Interviewer: A tryptophan on a strand stands out at this site on a Micrococcaceae protein of the LPXTG-site transpeptidase (sortase) family. The target is: MDPVAYGEAMGIMYIPRFGENYSVPIASGVGLDVLDKLGLGHYPETGLPGEIGNFALAGHRQSNGKVLDLIHTLVPGDELYVHTADGYYTYEYRDQEIVLPHRTDVLLPVPTRPGVEPSERLLTLTTCWPRFGDEKRIIAYAVMTSWRPLEAGPPAAIADRIAEISRR

The binder is a nanobody, numbered sequentially along its chain, and starts as: QWQLVESGGGLVQAGGSLRLSCTASGFTFSALPMGWYRQTAGNEREWVAFIDFNDNTEYADSVKGRFTISRDNAKNTVYLQMNSLKPEDTAVYYCATLRLGLRIKISWGQGTPVTVSS

Here is the predicted structure of the unmutated complex.
């Protein structure tokens, strides 16, 4: 696999719980230049969408677009969609935890479990990790449930929004 | 080296049935999505059917209700059951796999020709 260059777009995140019009770019990298301007940042050392293991993203909760300000509203069964050049990935929200900033084990292939071989295709959302100070972070975990090729068209839940974006 | 080998094509009359097979050799592709595509002379390859790692399936509108994709992970094989065949289904059929989360080219087989006579 050829990595996506730092700051380059990888796809778009859709989360219906956060609103019908919620569509946030995903770019490679978690520096402030990405998070302040582009939306969600991919931790380059973690997996890509759809891989067995952990696809981990960072986003601001309290500043600069607040792309994850509603992260606490997720409930089990909520769907998260990732649209990339390879297709449409559907993740189902599972649970979340509140951690201190030093908890980098949430980025492991099996979060919190060092050395465990992964068997699930996880999406992990982190709130501006690693953020300065003692402020606690919300970490949301979701498990991939399906994938569709571009030719099959988008999942119904995001089809109207994707059609609107594609016409721009 | 990874190889995909299609088989089961042939000549069949309209309304008939065929079952195509695609066997992977090399490493097991049970964790990968598998698909069928077809191509007529002078045209680009057209997507036909898809099965993901959880056995969710999708079909092109032109074949929905007539074609069924399935797989047997023990045999490292994916199938396309084609029923109620029409002359417009005449094409060379290819199976393919795509590695999720990677930007690599789709791996194609060599194809198996299907001819549906009226």
């Amino acid at each position: 696999m050829d990595p996506v260059a730092y700051g380059e777009a990888m796809g778009i995140m859709y989360i219906p719980r956060f609103g019908e019009n919620y569509s946030v770019p995903i770019a490679s990298g978690v520096g402030l230049d990405v998070l302040d301007k582009l939306g969600l940042g991919h931790y380059p050392e973690t997996g890509l969408p759809g891989e067995i293991g952990n696809f981990a993203l960072a986003g601001h909760r309290q500043s600069n677009g607040k792309v994850l300000d509603l992260i606490h509203t997720l409930v089990p069964g909520d769907e998260l969609y990732v649209h990339t050049a390879d297709g449409y990935y559907t993740y189902e929200y599972r649970d979340q935890e509140i951690v201190l900033p030093h908890r980098t084990d949430v980025l492991l292939p099996v979060p919190t479990r060092p050395g465990v071989e992964p068997s699930e295709r996880l999406l992990t959302l982190t709130t501006c990790w690693p953020r300065f100070g003692d402020e606690k972070r919300i970490i949301a975990y979701a498990v991939m449930t399906s994938w569709r090729p571009l030719e099959a068209g988008p999942p119904a839940a995001i089809a109207d929004r994707i059609a609107e974006i594609s016409r721009r | 080296q990874w190889q995909l080998v299609e088989s089961g094509g042939g000549l069949v009359q309209a309304g008939g049935s065929l079952r195509l097979s695609c066997t992977a050799s090399g490493f097991t592709f049970s964790a990968l999505p598998m698909g069928w595509y077809r191509q007529t002379a002078g045209n680009e390859r057209e997507w036909v059917a898809f099965i993901d790692f959880n056995d969710n399936t999708e079909y092109a509108d032109s074949v929905k209700g007539r074609f069924t994709i399935s797989r047997d992970n023990a045999k490292n094989t994916v199938y396309l059951q084609m029923n109620s065949l029409k002359p417009e289904d005449t094409a060379v059929y290819y199976c393919a796999t795509l590695r999720l989360g990677l930007r690599i080219k789709i791996s194609w087989g060599q194809g198996t020709p299907v001819t549906v006579s009226s």

How are its variants judged?

Designer: Every structure and every shift in binding is computed, and none is confirmed by experiment.

Interviewer: Is p.Phe53Glu, in the binder's CDR2 loop, worth synthesizing for tighter binding?

Designer: The starting design cannot be placed reliably on the target, so Phe53's contacts are unknown. No, the variant is predicted to bind worse. Its placement is also uncertain, leaving the loss unexplained.

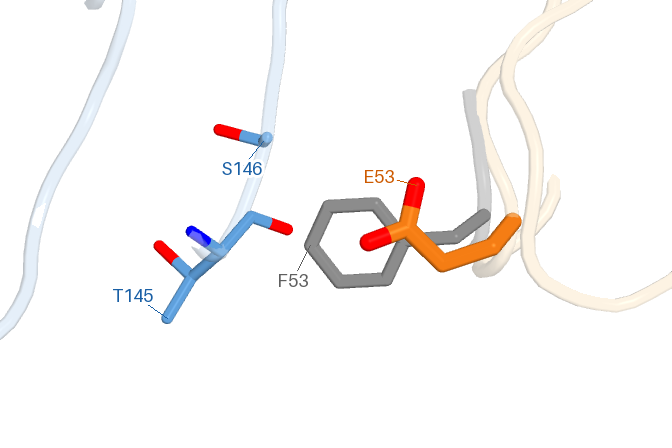
The p.Phe53Glu site, with the old binder laid onto the new pose, shows the old side chain in gray, the new in orange, and target Thr145 and Ser146 in blue. Only one of the repeated predictions is pictured each time, with dashes for its possible hydrogen bonds; the discussion ignores those that don't recur across predictions.

Interviewer: Could p.Phe53Gln weaken the interaction?

Designer: It replaces the same unplaced ring, and yes, weaker binding is predicted. Again there are no dependable contacts, though two polar replacements faring worse suggests a preference for something hydrophobic.

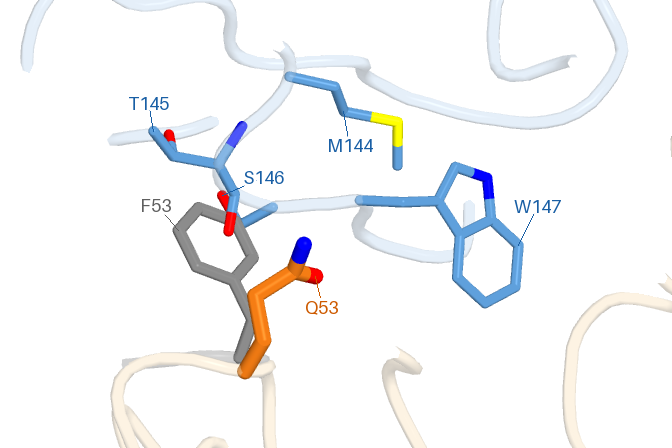
Here p.Phe53Gln appears by target Met144 to Trp147, with the old binder laid onto the new pose.

Interviewer: What does p.Ala31Asp, in CDR1, do to binding?

Designer: Ala31's partners are likewise unknown. The mutation strengthens predicted binding and gives a new running best. Asp31 makes a backbone hydrogen bond with target Arg121, whose positive charge plausibly suits an acidic neighbor.

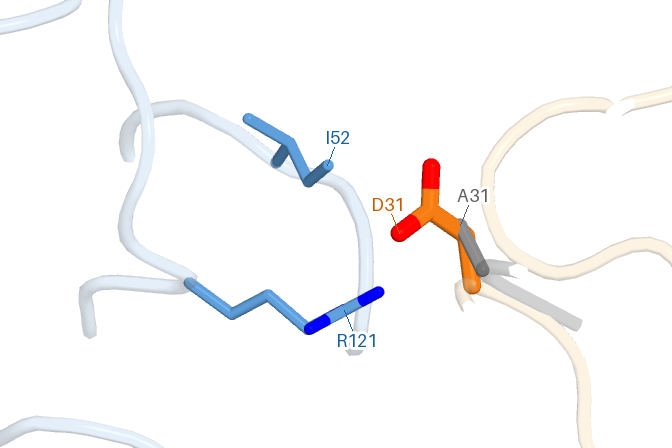
Target Ile52 and Arg121 are drawn with p.Ala31Asp.

Interviewer: How does p.Leu98Lys, in CDR3, stack up against the running best?

Designer: Leu98 rests against target Trp147. The variant is far ahead in predicted binding and is carried forward. Lys98 rests on the same ring, so the contacts don't explain the gain. Attraction to nearby target Asp86 is one possibility.

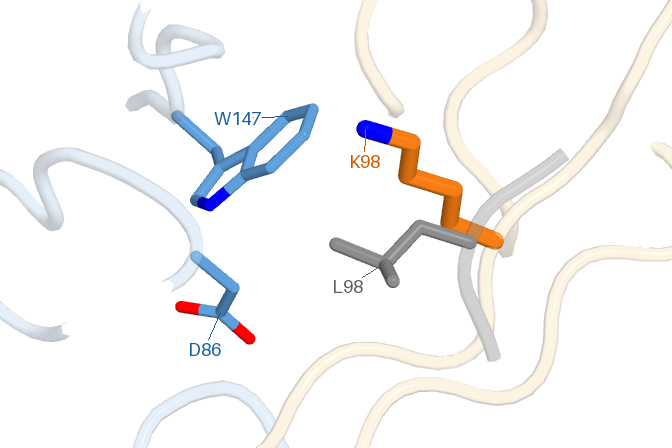
Target Asp86 and Trp147 accompany p.Leu98Lys.

Interviewer: Is p.Leu102Ser worth making for a tighter binder?

Designer: Leu102, in CDR3, lies against target Met10 and Thr84. Probably not: computed binding looks unchanged, and leucine stays. Serine only grazes target Asp2 and Leu48, so leucine's hydrophobic contacts seem to add little.

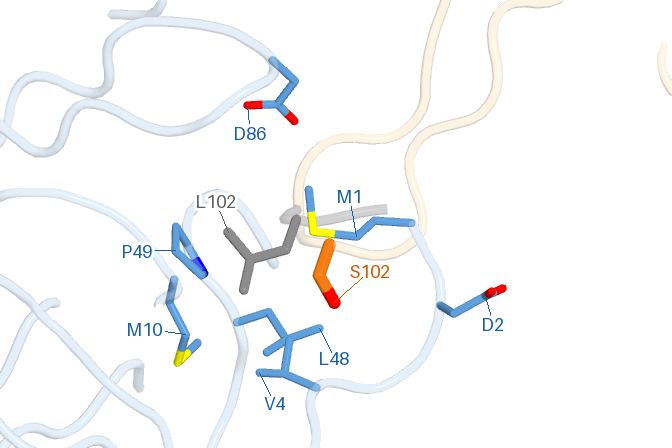
The view of p.Leu102Ser includes target Asp2, Met10 and Leu48.

Interviewer: Could p.Glu58Trp/p.Gly101Leu weaken the interaction?

Designer: Glu58, in CDR2, forms a salt bridge with target Arg148 and touches target Ala152. Gly101, in CDR3, hydrogen-bonds to target Pro49, backbone to backbone. Yes, predicted binding falls sharply, and the variant has no reliable placement. Losing the charge pair or crowding the glycine's space could each be responsible.

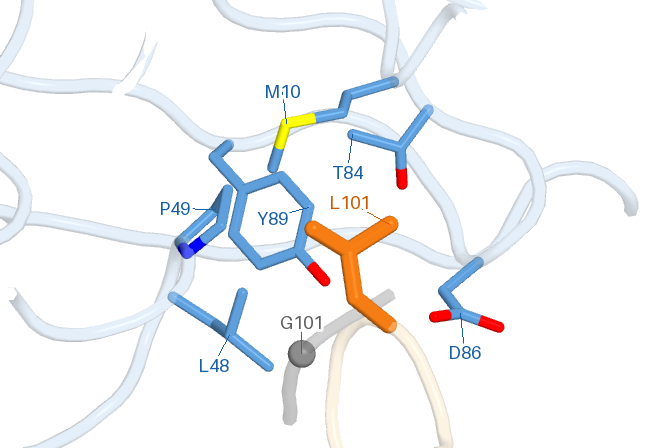
Target Pro49, Asp86 and Tyr89 appear with p.Gly101Leu.

Interviewer: What does p.Ile104Gly do to binding?

Designer: Ile104, in CDR3, leans on target Asp86. Modelled binding strengthens, and the mutation is kept. Gly104 has no lasting contact, but binder Phe50 now meets target Arg148 and Ala152, and binder Leu100 reaches target Tyr89. Removing a greasy side chain beside a charge may let the binder settle better.

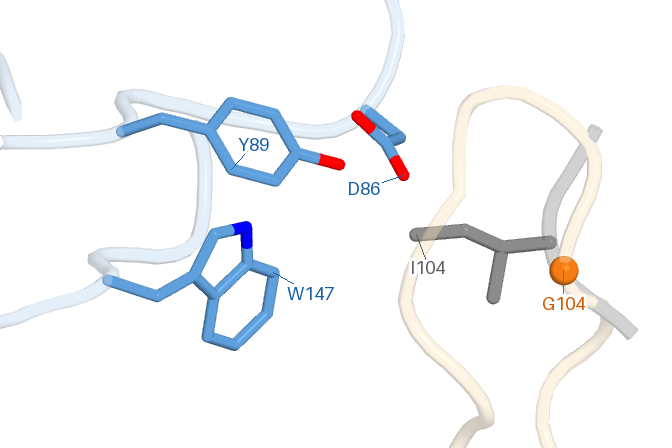
The close-up of p.Ile104Gly shows target Asp86, Tyr89 and Trp147.

Interviewer: How does p.Leu100Pro compare with the running best?

Designer: Leu100, in CDR3, nestles against target Gly50, Tyr89 and Trp147. The prediction puts the variant far behind. Proline keeps only target Gly50, while binder Phe50 loses target Arg148 and Ala152, and binder Asn56 loses target Ser146. Proline probably falls short of the aromatic rings and may also distort the loop.

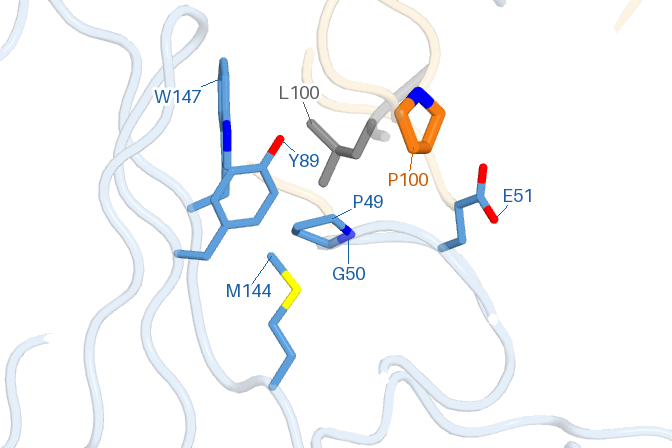
Target Gly50, Tyr89 and Trp147 are shown around p.Leu100Pro.

Interviewer: Is p.Asp52Ser worth synthesizing for higher affinity?

Designer: Asp52, in CDR2, touches target Ser146 and hydrogen-bonds to the backbone of target Trp147. No, much worse binding is expected. Ser52 has no stable partner, perhaps being too short to reach that backbone. Other contacts rearrange, with binder Asp31 and Phe53 both losing target Arg121 as binder Leu100 gains it.

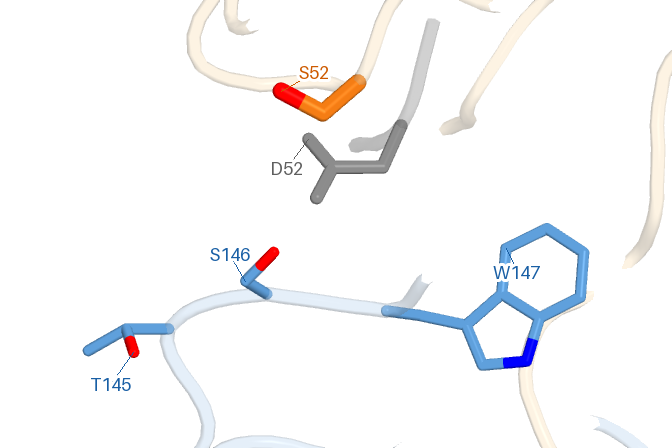
Target Thr145, Ser146 and Trp147 appear beside p.Asp52Ser.

Interviewer: Could p.Phe53Met loosen the interaction?

Designer: In the running best, Phe53 sits against target Arg121 and Met144. Yes, the prediction is weaker binding. Methionine merely brushes target Met144, Thr145 and Ser146. Binder Leu100 and Leu102 gain contacts, but binder Asp31 and Asp52 lose their hydrogen bonds. A flat ring may brace this region better than a flexible chain.

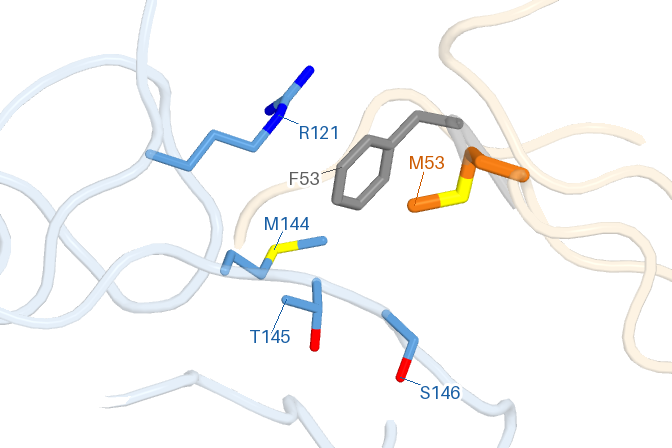
The view of p.Phe53Met includes target Arg121, Met144 and Thr145.

Interviewer: What does p.Phe50Val/p.Glu58Asp do to binding?

Designer: Both are in CDR2. Phe50 covers target Trp147, Arg148, Pro149 and Ala152, while Glu58 pairs with target Arg148 and touches target Ala152. Predicted binding strengthens, and both mutations are kept. Val50 retains target Trp147 and Pro149, and Asp58 preserves the salt bridge. Binder Trp47, in the framework, gains target Pro149, and binder Phe53 gains target Thr145. Smaller side chains may allow a closer approach, though neither mutation can be credited alone.

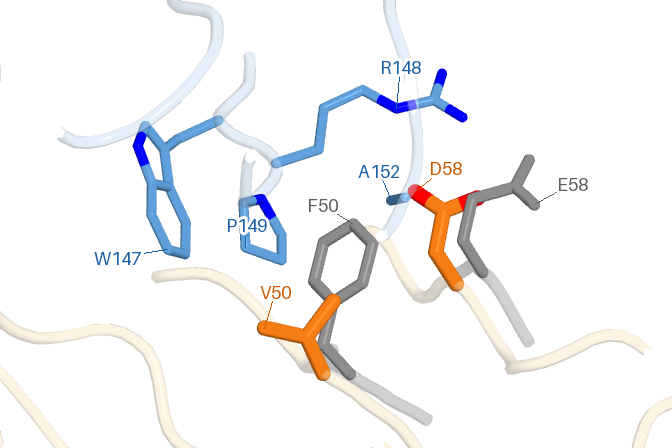
Target Trp147, Arg148, Pro149 and Ala152 accompany p.Phe50Val/p.Glu58Asp.

Interviewer: How does p.Phe53Gln stack up against this running best?

Designer: Phe53 now spans target Arg121, Met144 and Thr145. The variant lands far behind in computed binding. It cannot be placed with confidence, but an amide presumably makes a poor substitute for a ring lying against arginine and methionine.

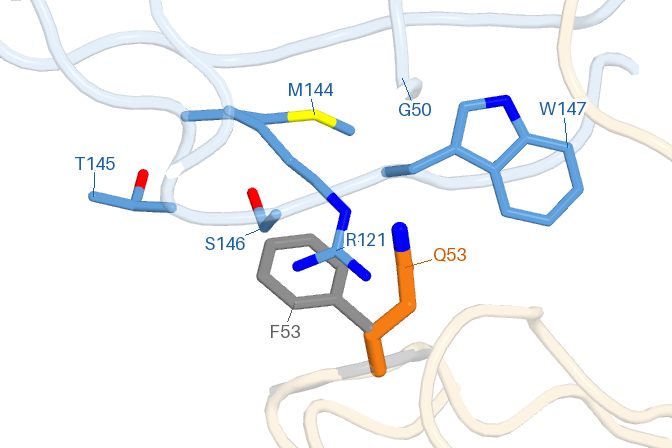
Here p.Phe53Gln is laid onto the earlier design's pose, with target Arg121, Met144 and Thr145.

Interviewer: Is p.Ser30Asp/p.Gly101Trp worth making for tighter binding?

Designer: Ser30, in CDR1, skims target Arg121, and Gly101's backbone hydrogen-bonds to target Pro49, Asp86 and Tyr89. No, the pair is predicted to bind far worse. Asp30 finds no steady partner, and Trp101 lies on target Leu48 and Glu51 without those bonds. Bulk at binder position 101 is a plausible cause, although neither round that changes it does so alone.

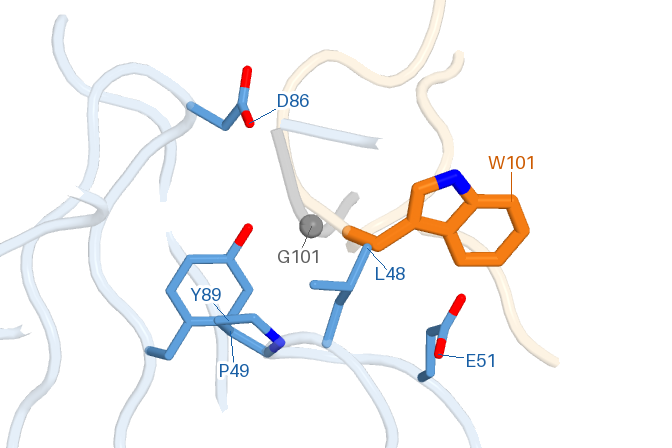
Target Leu48, Pro49, Glu51, Asp86 and Tyr89 are drawn with p.Gly101Trp.

Interviewer: Could p.Pro33Met weaken the interaction?

Designer: Pro33, in CDR1, touches target Trp147. Yes, modelled binding weakens. Methionine still touches that ring, and some contacts appear elsewhere, but binder Gly101 loses its backbone bond to target Pro49. The longer side chain may nudge CDR3 out of position.

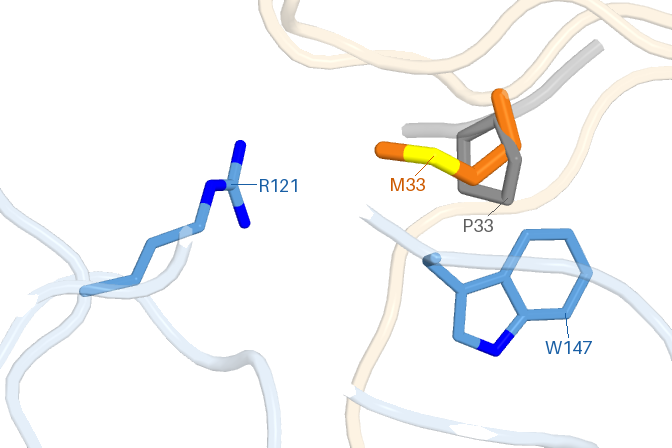
Target Arg121 and Trp147 appear with p.Pro33Met.

Interviewer: What does p.Val50Leu/p.Arg103Lys do to binding?

Designer: Val50 contacts target Trp147 and Pro149, and Arg103, in CDR3, rests on target Leu48. The pair weakens predicted binding. Both replacements keep those contacts, and Lys103 even adds a salt bridge to target Glu51, while binder Phe53 loses target Thr145. That loss may matter, but the contacts don't clearly explain the result or single out either mutation.

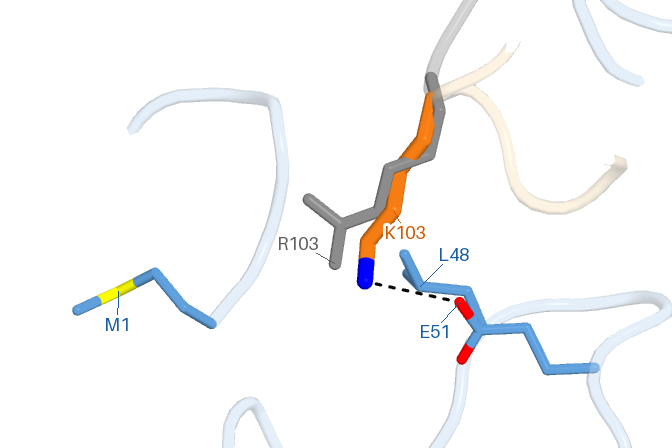
The close-up of p.Arg103Lys shows target Met1, Leu48 and Glu51.

Interviewer: Where does p.Leu100Val stand against the running best?

Designer: Leu100 still meets target Gly50, Tyr89 and Trp147. The variant is far behind in predicted binding. Valine keeps only target Gly50, and a new salt bridge between binder Arg103 and target Glu8 doesn't compensate. Like proline, valine seems to lack the reach for the two rings.

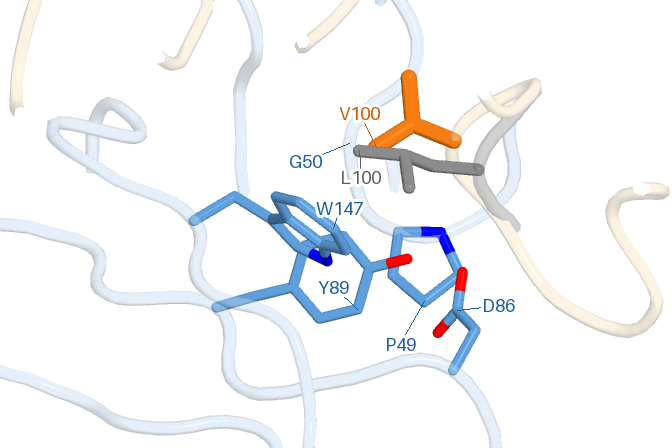
Target Gly50, Tyr89 and Trp147 are drawn around p.Leu100Val.

Interviewer: Which design is best overall?

Designer: The one carrying p.Ala31Asp/p.Phe50Val/p.Glu58Asp/p.Leu98Lys/p.Ile104Gly, which has a confidently modelled interface and is predicted to bind far better than the start. Its sequence is: QWQLVESGGGLVQAGGSLRLSCTASGFTFSDLPMGWYRQTAGNEREWVAVIDFNDNTDYADSVKGRFTISRDNAKNTVYLQMNSLKPEDTAVYYCATKRLGLRGKISWGQGTPVTVSS

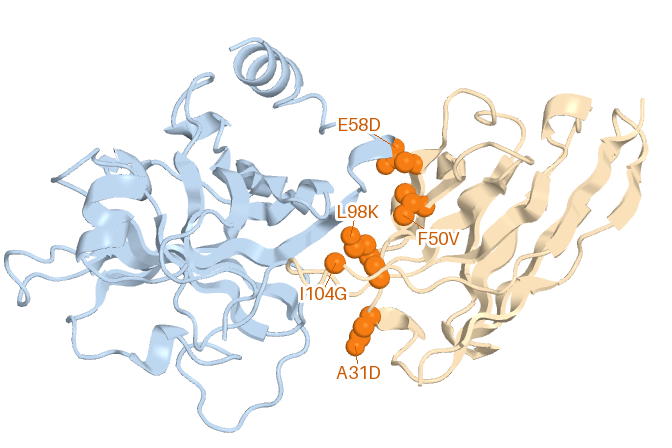
The whole final complex shows the target in pale blue and the binder in pale orange, with side chains that differ from the start as orange spheres.

Interviewer: So what does this target want from a binder?

Designer: The predictions favor nonpolar cover for target Trp147: compact Pro33 and Val50 from the binder, plus Leu100, long enough to reach target Tyr89 too. They also favor an aromatic ring at binder position 53, against target Arg121, Met144 and Thr145.

Around that core, binder Asp52, Asn54 and Asn56 hydrogen-bond to the target strand's backbone, while binder Gly101 bonds to target Pro49, Asp86 and Tyr89. In the final model, binder Asp31, Asp58 and Lys98 form salt bridges with target Arg121, Arg148 and Asp86, respectively. On the binder, glycine is favored over isoleucine at 104, and 102 tolerates serine.

The predictions argue against shortening binder Leu100 or Asp52, removing the ring at 53, enlarging Pro33 and, less certainly, adding bulk at 101. An extra salt bridge at the edge is not expected to make up for lost packing in the core.